# A minibinder against a DUF2750 protein

The target was a DUF2750 domain-containing protein from Exiguobacterium.

Target sequence: MFINKEQSAEQAELFLETVLETGAVYGLSKFEQSGWTNCPSNQEESDVLLFFSSKSAAKALQTKEWADYHLIRLDLDLFMDGWLPNMIDDGLYCGLDWGPELVGLELDPENVLADLEGSHDSGAS

Starting minibinder: SPFLELFQEPETEDPDELVFTKKAIYNFLLYVLSYFYPGKSEKQLEKMLDKMSKKEKKELVRRFAEAQGILDYQTPSLSVQ

The predicted pose of the binder on its target:
């Protein structure tokens, strides 16, 4: 079930504000099989990797085919320096705080990174 | 899997939670290097790792995933710059 684009954009903005405050990004992964939780993109022949601003949001997707995936707490600096740059290189998209229906905005990791760097480095205040 | 212990925090309220920090990733990469180069000391492996490019680290993790039977590796690089 998809809420409108305006609500999806507000959800993504809240994700960014939350992770900047907490310093953590959550996800689900099973290294022994397929890696990070993902969905096919609706835009390109590529994938959307799923990230969550809270443990409970990630756990909501820890069902069915992902029931035995590990809950991952990823430090924000590692998300910004490792995950996002590699996703840019690989042409992958971000799904931020999607619900169990797996519908939401497919965000460009370059834009996600830029938004985080603008706020994180705004120690330039 | 014994390398997963590198990401476990003993004081977590969620025993299934893995915590990925830059330090944990560095230790994971050392573990992977020791798997492929068992005759090297830890100091030698650290020197090797510190000289590796991002691309080399990504390939190292891919080789490890392949050796572990992980066929569809899509996790973004566990290495940082």
């Amino acid at each position: 079930m998809f809420i409108n684009k305006e609500q999806s954009a507000e959800q993504a903005e809240l994700f960014l504000e939350t992770v900047l405050e907490t310093g953590a990004v959550y996800g689900l992964s099973k290294f022994e099989q397929s890696g990070w939780t993902n969905c096919p993109s609706n835009q390109e022949e590529s994938d959307v990797l799923l990230f969550f601003s809270s443990k409970s949001a990630a756990k909501a997707l820890q069902t069915k085919e992902w029931a035995d995936y590990h809950l991952i707490r990823l430090d924000l600096d590692l998300f910004m320096d490792g995950w996002l740059p590699n996703m840019i290189d690989d042409g992958l998209y971000c799904g931020l705080d999607w619900g169990p229906e797996l519908v939401g905005l497919e965000l460009d990791p370059e834009n996600v990174l830029a938004d985080l760097e603008g706020s994180h480095d705004s120690g330039a205040s | 899997s014994p390398f997963l212990e590198l990401f476990q925090e003993p004081e977590t309220e969620d025993p299934d939670e893995l915590v990925f920090t830059k330090k944990a990733i560095y230790n994971f990469l050392l573990y992977v290097l020791s798997y492929f180069y068992p005759g090297k000391s830890e100091k030698q492996l650290e020197k090797m790792l510190d000289k590796m490019s991002k691309k080399e680290k990504k390939e190292l993790v891919r080789r490890f995933a392949e050796a572990q039977g992980i066929l569809d590796y899509q996790t973004p690089s566990l290495s940082v710059q």

All structures and binding outcomes here were predicted by computation, not measured.

## The binder's strand and chain ends

The first step was F20I+L71E. Binder Phe20 lay against target Ile72, Leu74 and Trp83, pairing its backbone with Arg73 and Asp75, while binder Leu71 had no steady partner. The prediction was for worse binding, and the starting design remained the running best. Ile20 kept the packing and added target Phe31, but lost the Asp75 bond. Weaker strand pairing may have been responsible, although Glu71, itself without steady contacts, could not be excluded.

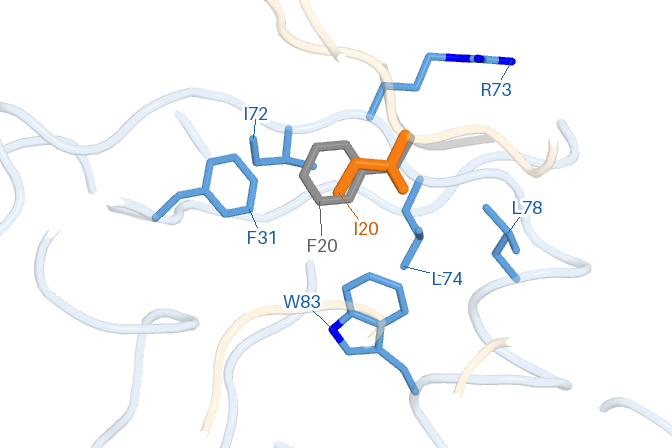
F20I beside target Phe31, Ile72, Leu74 and Trp83, with the old side chain gray, the new one orange and the target blue. Each close-up shows one of several predicted models, with close polar atoms joined by dashes; the text counts only contacts that most of the models share.

S1Y+V80I changed both ends of the binder, where Ser1 grazed target Glu32 and Val80 held no lasting contact. In the model, the pair seemed strongly favorable to binding, and it became the running best. Tyr1 rested on target Glu32, and Ile80 made a backbone hydrogen bond to target Asn86. The pose shifted: binder Leu78 paired its backbone with target Trp83, and binder Lys58 traded a salt bridge with target Asp90 for a bond to Asn86. The gain may have come from this wider resettling, and neither change could be credited alone.

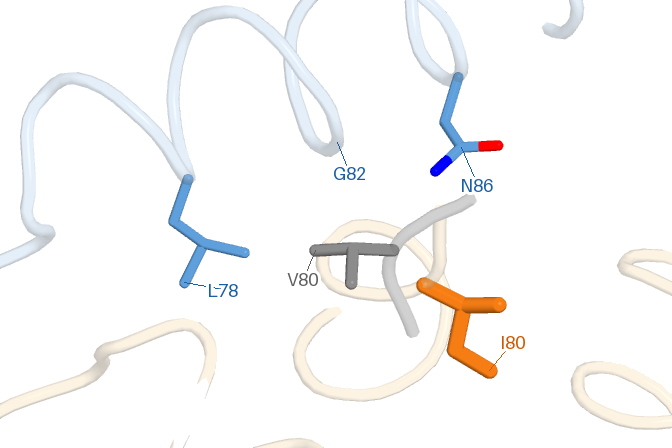
V80I with target Leu78, Gly82 and Asn86.

## The loops and central contacts

I25A+D72E altered binder Ile25, which leaned on target Leu78, and Asp72, which sat against target Ser34 and Gly35. The pair appeared highly detrimental to predicted binding and was dropped. No reliable pose emerged. Alanine may have left a hydrophobic gap, or the longer glutamate may have fitted poorly.

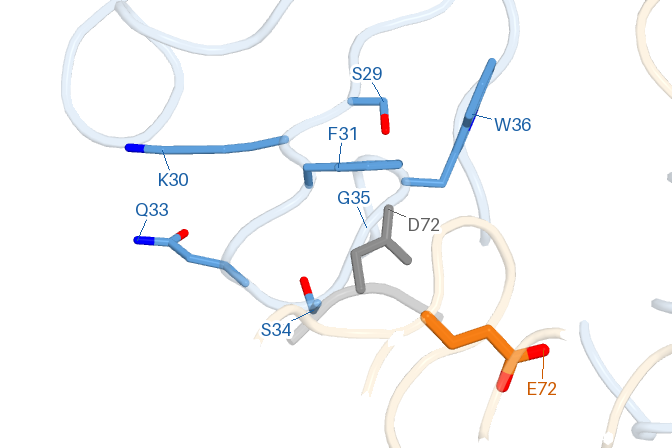
D72E with target Phe31, Ser34, Gly35 and Trp36.

In L71K+I80L, binder Leu71 had touched target Gln33, and Ile80 had bonded to target Asn86. This form was predicted to perform worse than the running best. Lys71 only brushed target Phe31 and Glu32, Leu80 had no steady contact, and binder Tyr1 left Glu32. Both ends had apparently loosened.

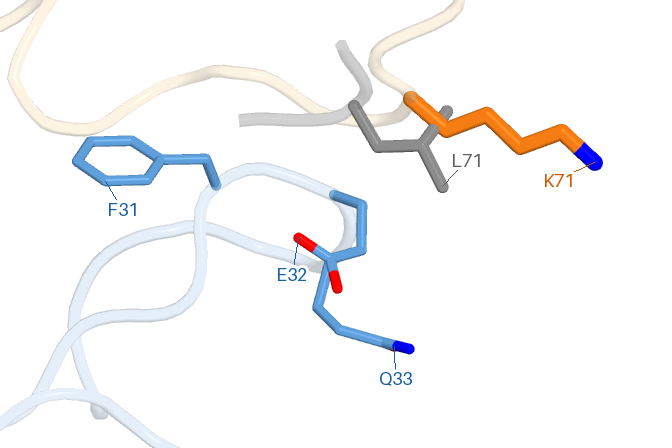
L71K with target Phe31, Glu32 and Gln33.

L18I+F20I changed two binder residues whose backbones paired with the target's strand. Leu18 also covered target His70 and Ile72, and Phe20 covered Phe31, Ile72 and Leu74. The computed verdict was much worse, with no dependable pose. Two side chains branching close to the backbone may have fitted this surface badly, even though isoleucine generally suits strands.

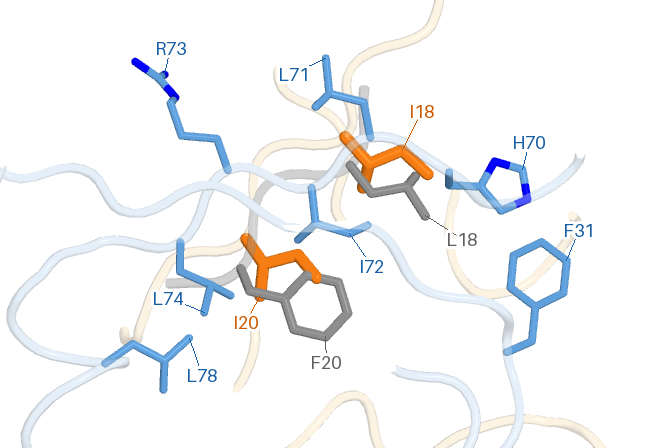
L18I+F20I along target His70 to Leu74.

E17A+S79K replaced binder Glu17, salt-bridged to target Lys55 and Arg73, and Ser79, which touched target Leu78 and hydrogen-bonded to Trp83. In the running best, these changes seemed very unfavorable to modelled binding. The binder could not be placed with confidence, plausibly because alanine erased the charge pairing or lysine crowded the serine's site.

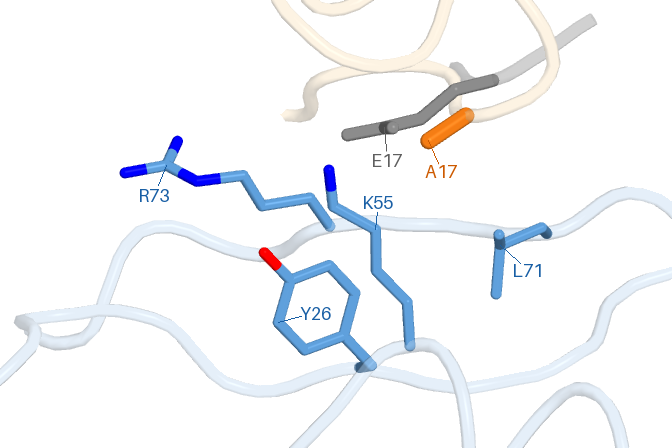
E17A with target Lys55, Leu71 and Arg73.

## Around target Phe31

D72N+P76F changed binder Asp72, against target Ser34 and Gly35, and Pro76, a helix residue against target Phe31. The pair appeared beneficial to predicted binding and was carried forward. Asn72 kept its packing and added hydrogen bonds to the backbones of target Phe31 and Ser34, while Phe76 still met Phe31. A neutral amide may have settled more easily near acidic target Glu32, and an aromatic ring may have suited Phe31, but the contributions were not separated.

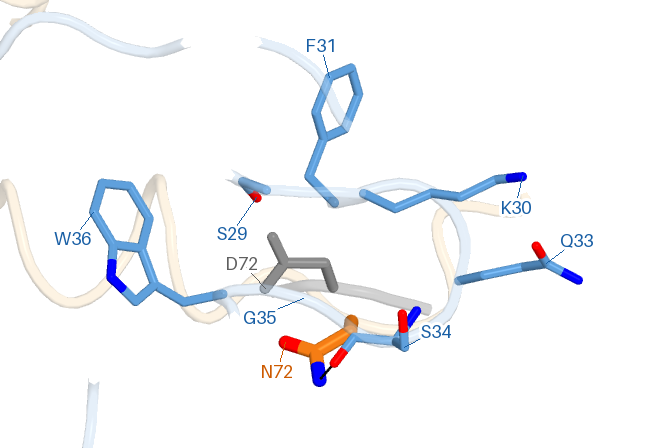
D72N with target Phe31, Gln33, Ser34 and Gly35.

Before L71K+S77L, binder Leu71 shared a backbone bond with target Glu32 and lay on Gln33, while Ser77 grazed target Asn86. The new form was predicted to perform on a par with the running best and was not kept. Lys71 preserved both contacts, and Leu77 gained a backbone bond to Asn86 without evident benefit. This tolerance of lysine hinted that I80L had caused the earlier loss, though the background differed.

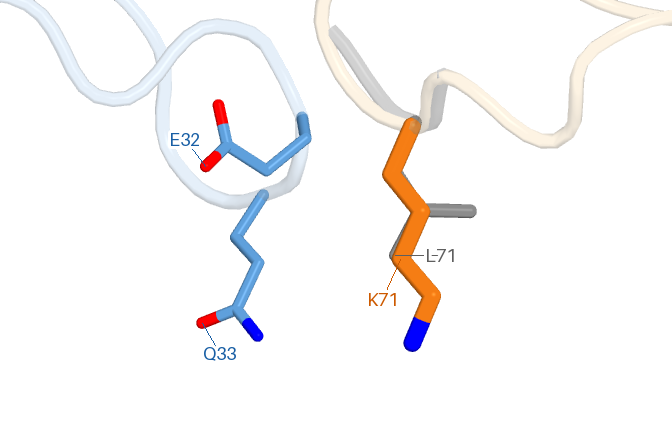
L71K with target Glu32 and Gln33.

Q68M+L71K combined the same loop change with one at binder Gln68, a helix residue lacking a steady partner. The prediction showed no real difference. Met68 stayed unengaged and Lys71 held the loop's contacts, presumably because a backbone bond asks little of the side chain.

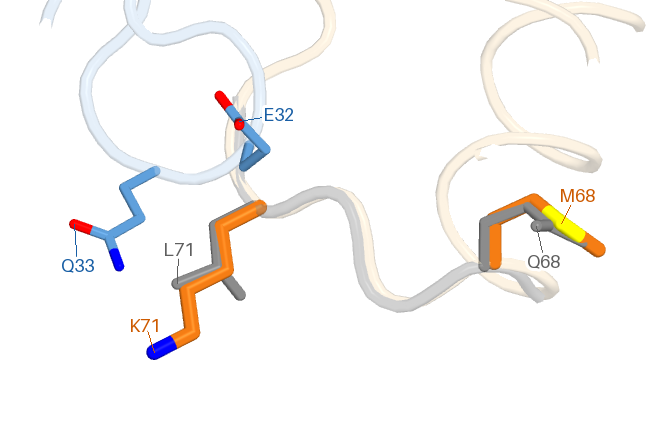
Q68M+L71K with target Glu32 and Gln33.

R62K+L71K instead included binder Arg62, in the same helix and also without lasting contact. It seemed inconsequential for computed binding. Lys62 kept the positive charge and found no partner, and the loop held as before.

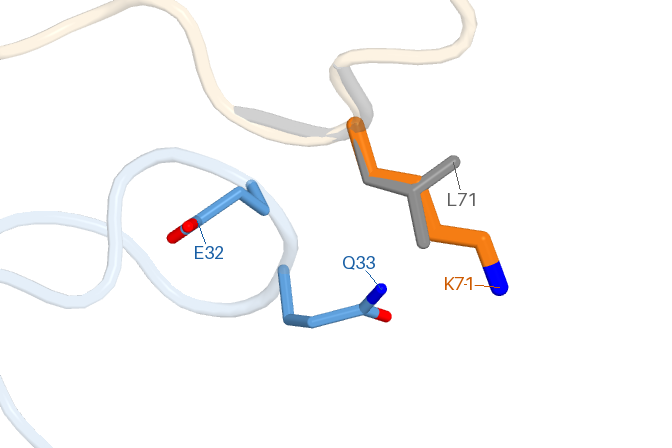
L71K beside target Glu32 and Gln33.

## The helices and their neighbors

L78R+Q81I replaced binder Leu78, nestled against target Trp83, Asn86 and Met87, and Gln81, which skimmed target Leu78, Asp81 and Gly82. The pair appeared detrimental to predicted binding. Arg78 kept the backbone bonds and reached target Leu49 and Asp90, forming a salt bridge with the latter, but lost Met87. Ile81 met target Asp81, while binder Lys22 left target Leu78 and binder Leu71 lost its backbone bond. The new bridge apparently did not repay these losses.

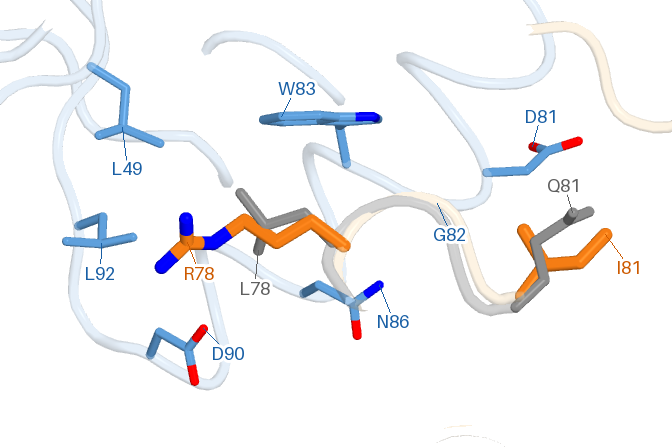
L78R+Q81I with target Leu49, Asp81, Trp83, Asn86 and Asp90.

K51N+L71K changed binder Lys51, an unengaged helix residue, along with the leucine on target Gln33. In the model, this form matched the running best. Asn51 made no steady contact and Lys71 kept the loop's, which probably explained the tie, although binder Thr75 gained packing against target Ser29.

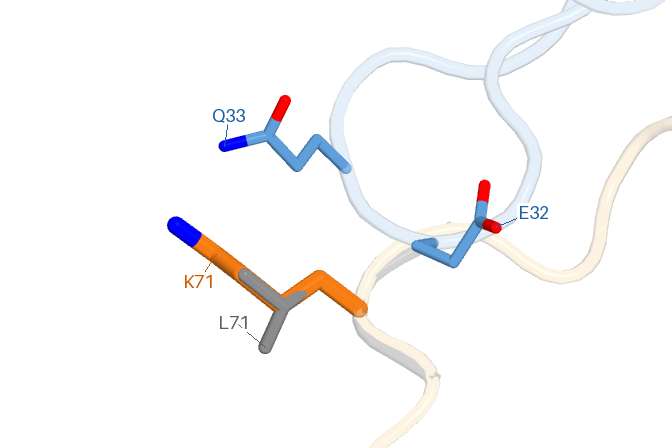
L71K near target Glu32 and Gln33.

F20Q+K22Y altered binder Phe20, on target Ile72 and Leu74, and Lys22, which lay along target Asp77 and Leu78 and salt-bridged Asp81. The predicted result was far worse, and no trustworthy pose remained. Loss of hydrophobic cover, of the charge pair, or of both was the likely cause.

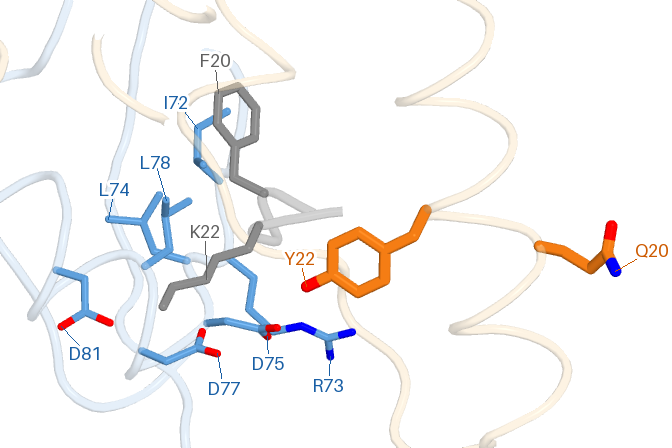
F20Q+K22Y laid onto the earlier design's pose, with target Ile72, Leu74, Asp77, Leu78 and Asp81.

Q44E+L71K joined the loop change to one at binder Gln44, a helix position with no stable target contact. It seemed to leave predicted binding about the same. Lys71 behaved as before, and Glu44 found no partner, so its charge probably mattered little.

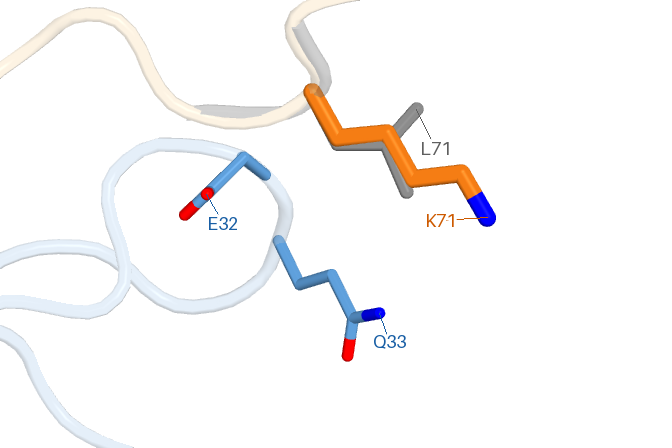
L71K alongside target Glu32 and Gln33.

## Around target Arg73 and Trp83

E9R+T75F replaced binder Glu9, salt-bridged to target Arg73, and Thr75, which hydrogen-bonded to target Ser29 and touched Trp36 and Trp83. The pair appeared harmful to modelled binding. Arg9 brought positive charge close to target Lys55 and Arg73, while Phe75 met Phe31 and Trp83 but gave up Ser29 and Trp36. Either repulsion or the lost hydrogen bond could have accounted for the decline.

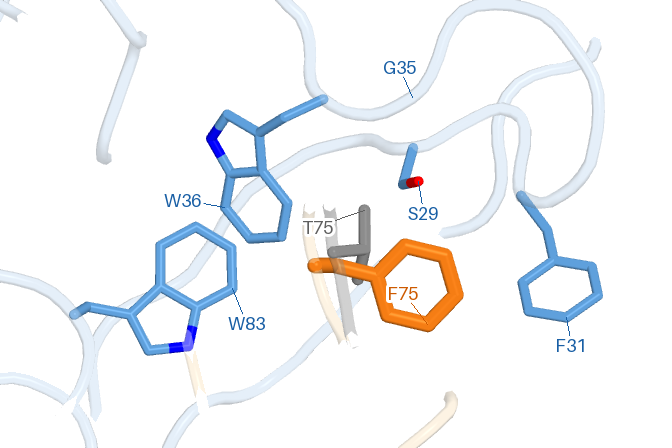
T75F with target Ser29, Phe31, Trp36 and Trp83.

E9D+L71K shortened that same acidic partner of target Arg73 and again replaced the loop leucine. This form was computed to perform about as well as the running best. Asp9 kept the salt bridge, suggesting that charge mattered more than length. Lys71 lay against target Glu32 and Gln33, though without the backbone bond.

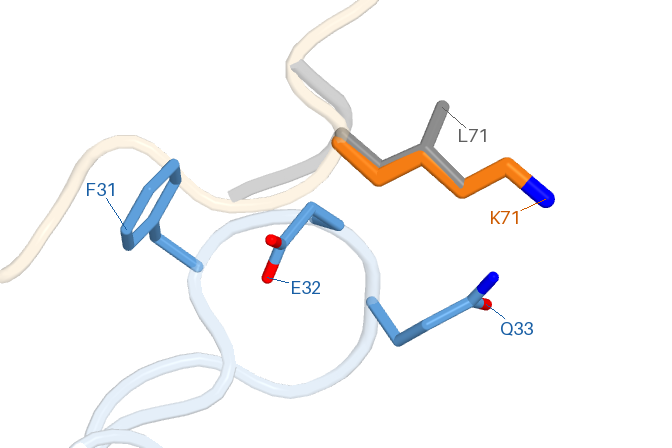
L71K beside target Phe31, Glu32 and Gln33.

E5K+L71K paired the loop change with a charge reversal at binder Glu5, which had no steady partner in the target. The prediction was essentially unchanged. Lys71 retained the loop's contacts and Lys5 remained free, so the reversal probably had no interface pairing to disturb.

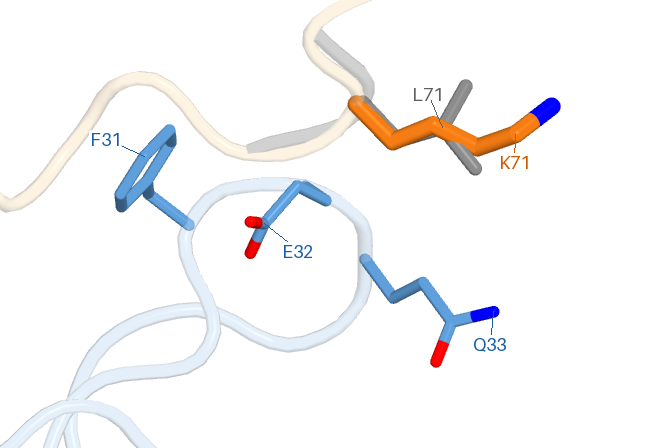
L71K near target Phe31, Glu32 and Gln33.

L78Q+Q81H changed binder Leu78, against target Trp83, Asn86 and Met87, and the loosely held Gln81. It seemed neutral for predicted binding and was not adopted. Gln78 kept the backbone bonds and Trp83 packing, lost Met87 and hydrogen-bonded to target Asp90, while His81 met target Asp81. Losing Met87 was therefore unlikely to explain the L78R+Q81I result by itself. Arginine's bulk or charge, or Ile81, may have mattered more.

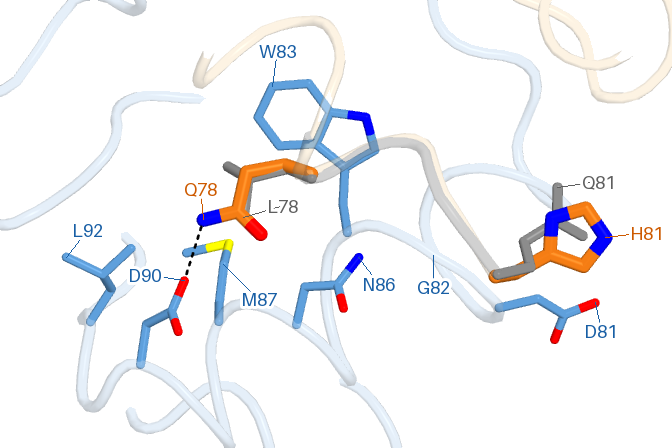
L78Q+Q81H with target Asp81, Trp83, Asn86, Met87 and Asp90.

## The whole interface

The overall best design carried S1Y+D72N+P76F+V80I. It had a confidently modelled interface and was predicted to bind far better than the start.

Final sequence: YPFLELFQEPETEDPDELVFTKKAIYNFLLYVLSYFYPGKSEKQLEKMLDKMSKKEKKELVRRFAEAQGILNYQTFSLSIQ

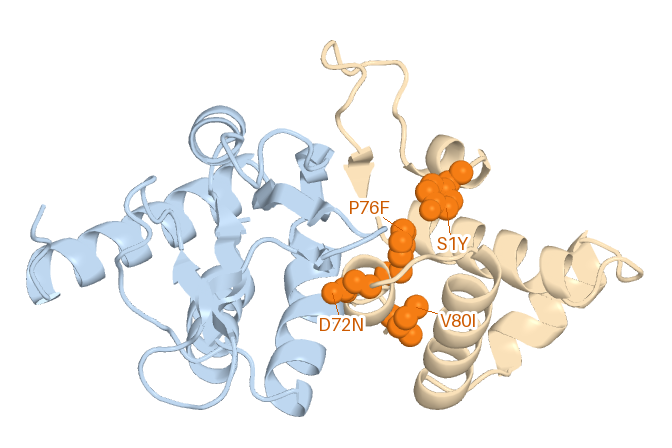
The final complex, with the target pale blue, the binder pale orange and the side chains that differ from the start as orange spheres.

The predictions favored a binder strand at positions 18 to 20 paired with target Leu71 to Asp75, with Leu18, Phe20 and nearby Ile25 supplying hydrophobic cover. Around it they favored complementary charges: acids at binder positions 9 and 17 facing target Arg73 and Lys55, and Lys22 facing target Asp81.

At the target's Phe31 loop, the preferred binder offered aromatic Tyr1 and Phe76 and a neutral Asn72. Near target Trp83 and Asn86, it used small hydroxyl side chains at 75 and 79, leucine or glutamine at 78, and isoleucine at 80. Binder positions 5, 44, 51, 62, 68 and 77 tolerated the changes tried, as position 71 tolerated lysine in the final background.

Because changes came in pairs, these single-residue preferences remained inferences. The predictions disfavored designs that replaced Phe20, trimmed Ile25, removed or reversed the charges at 9, 17 or 22, or put large side chains at 75 or 79 or arginine at 78.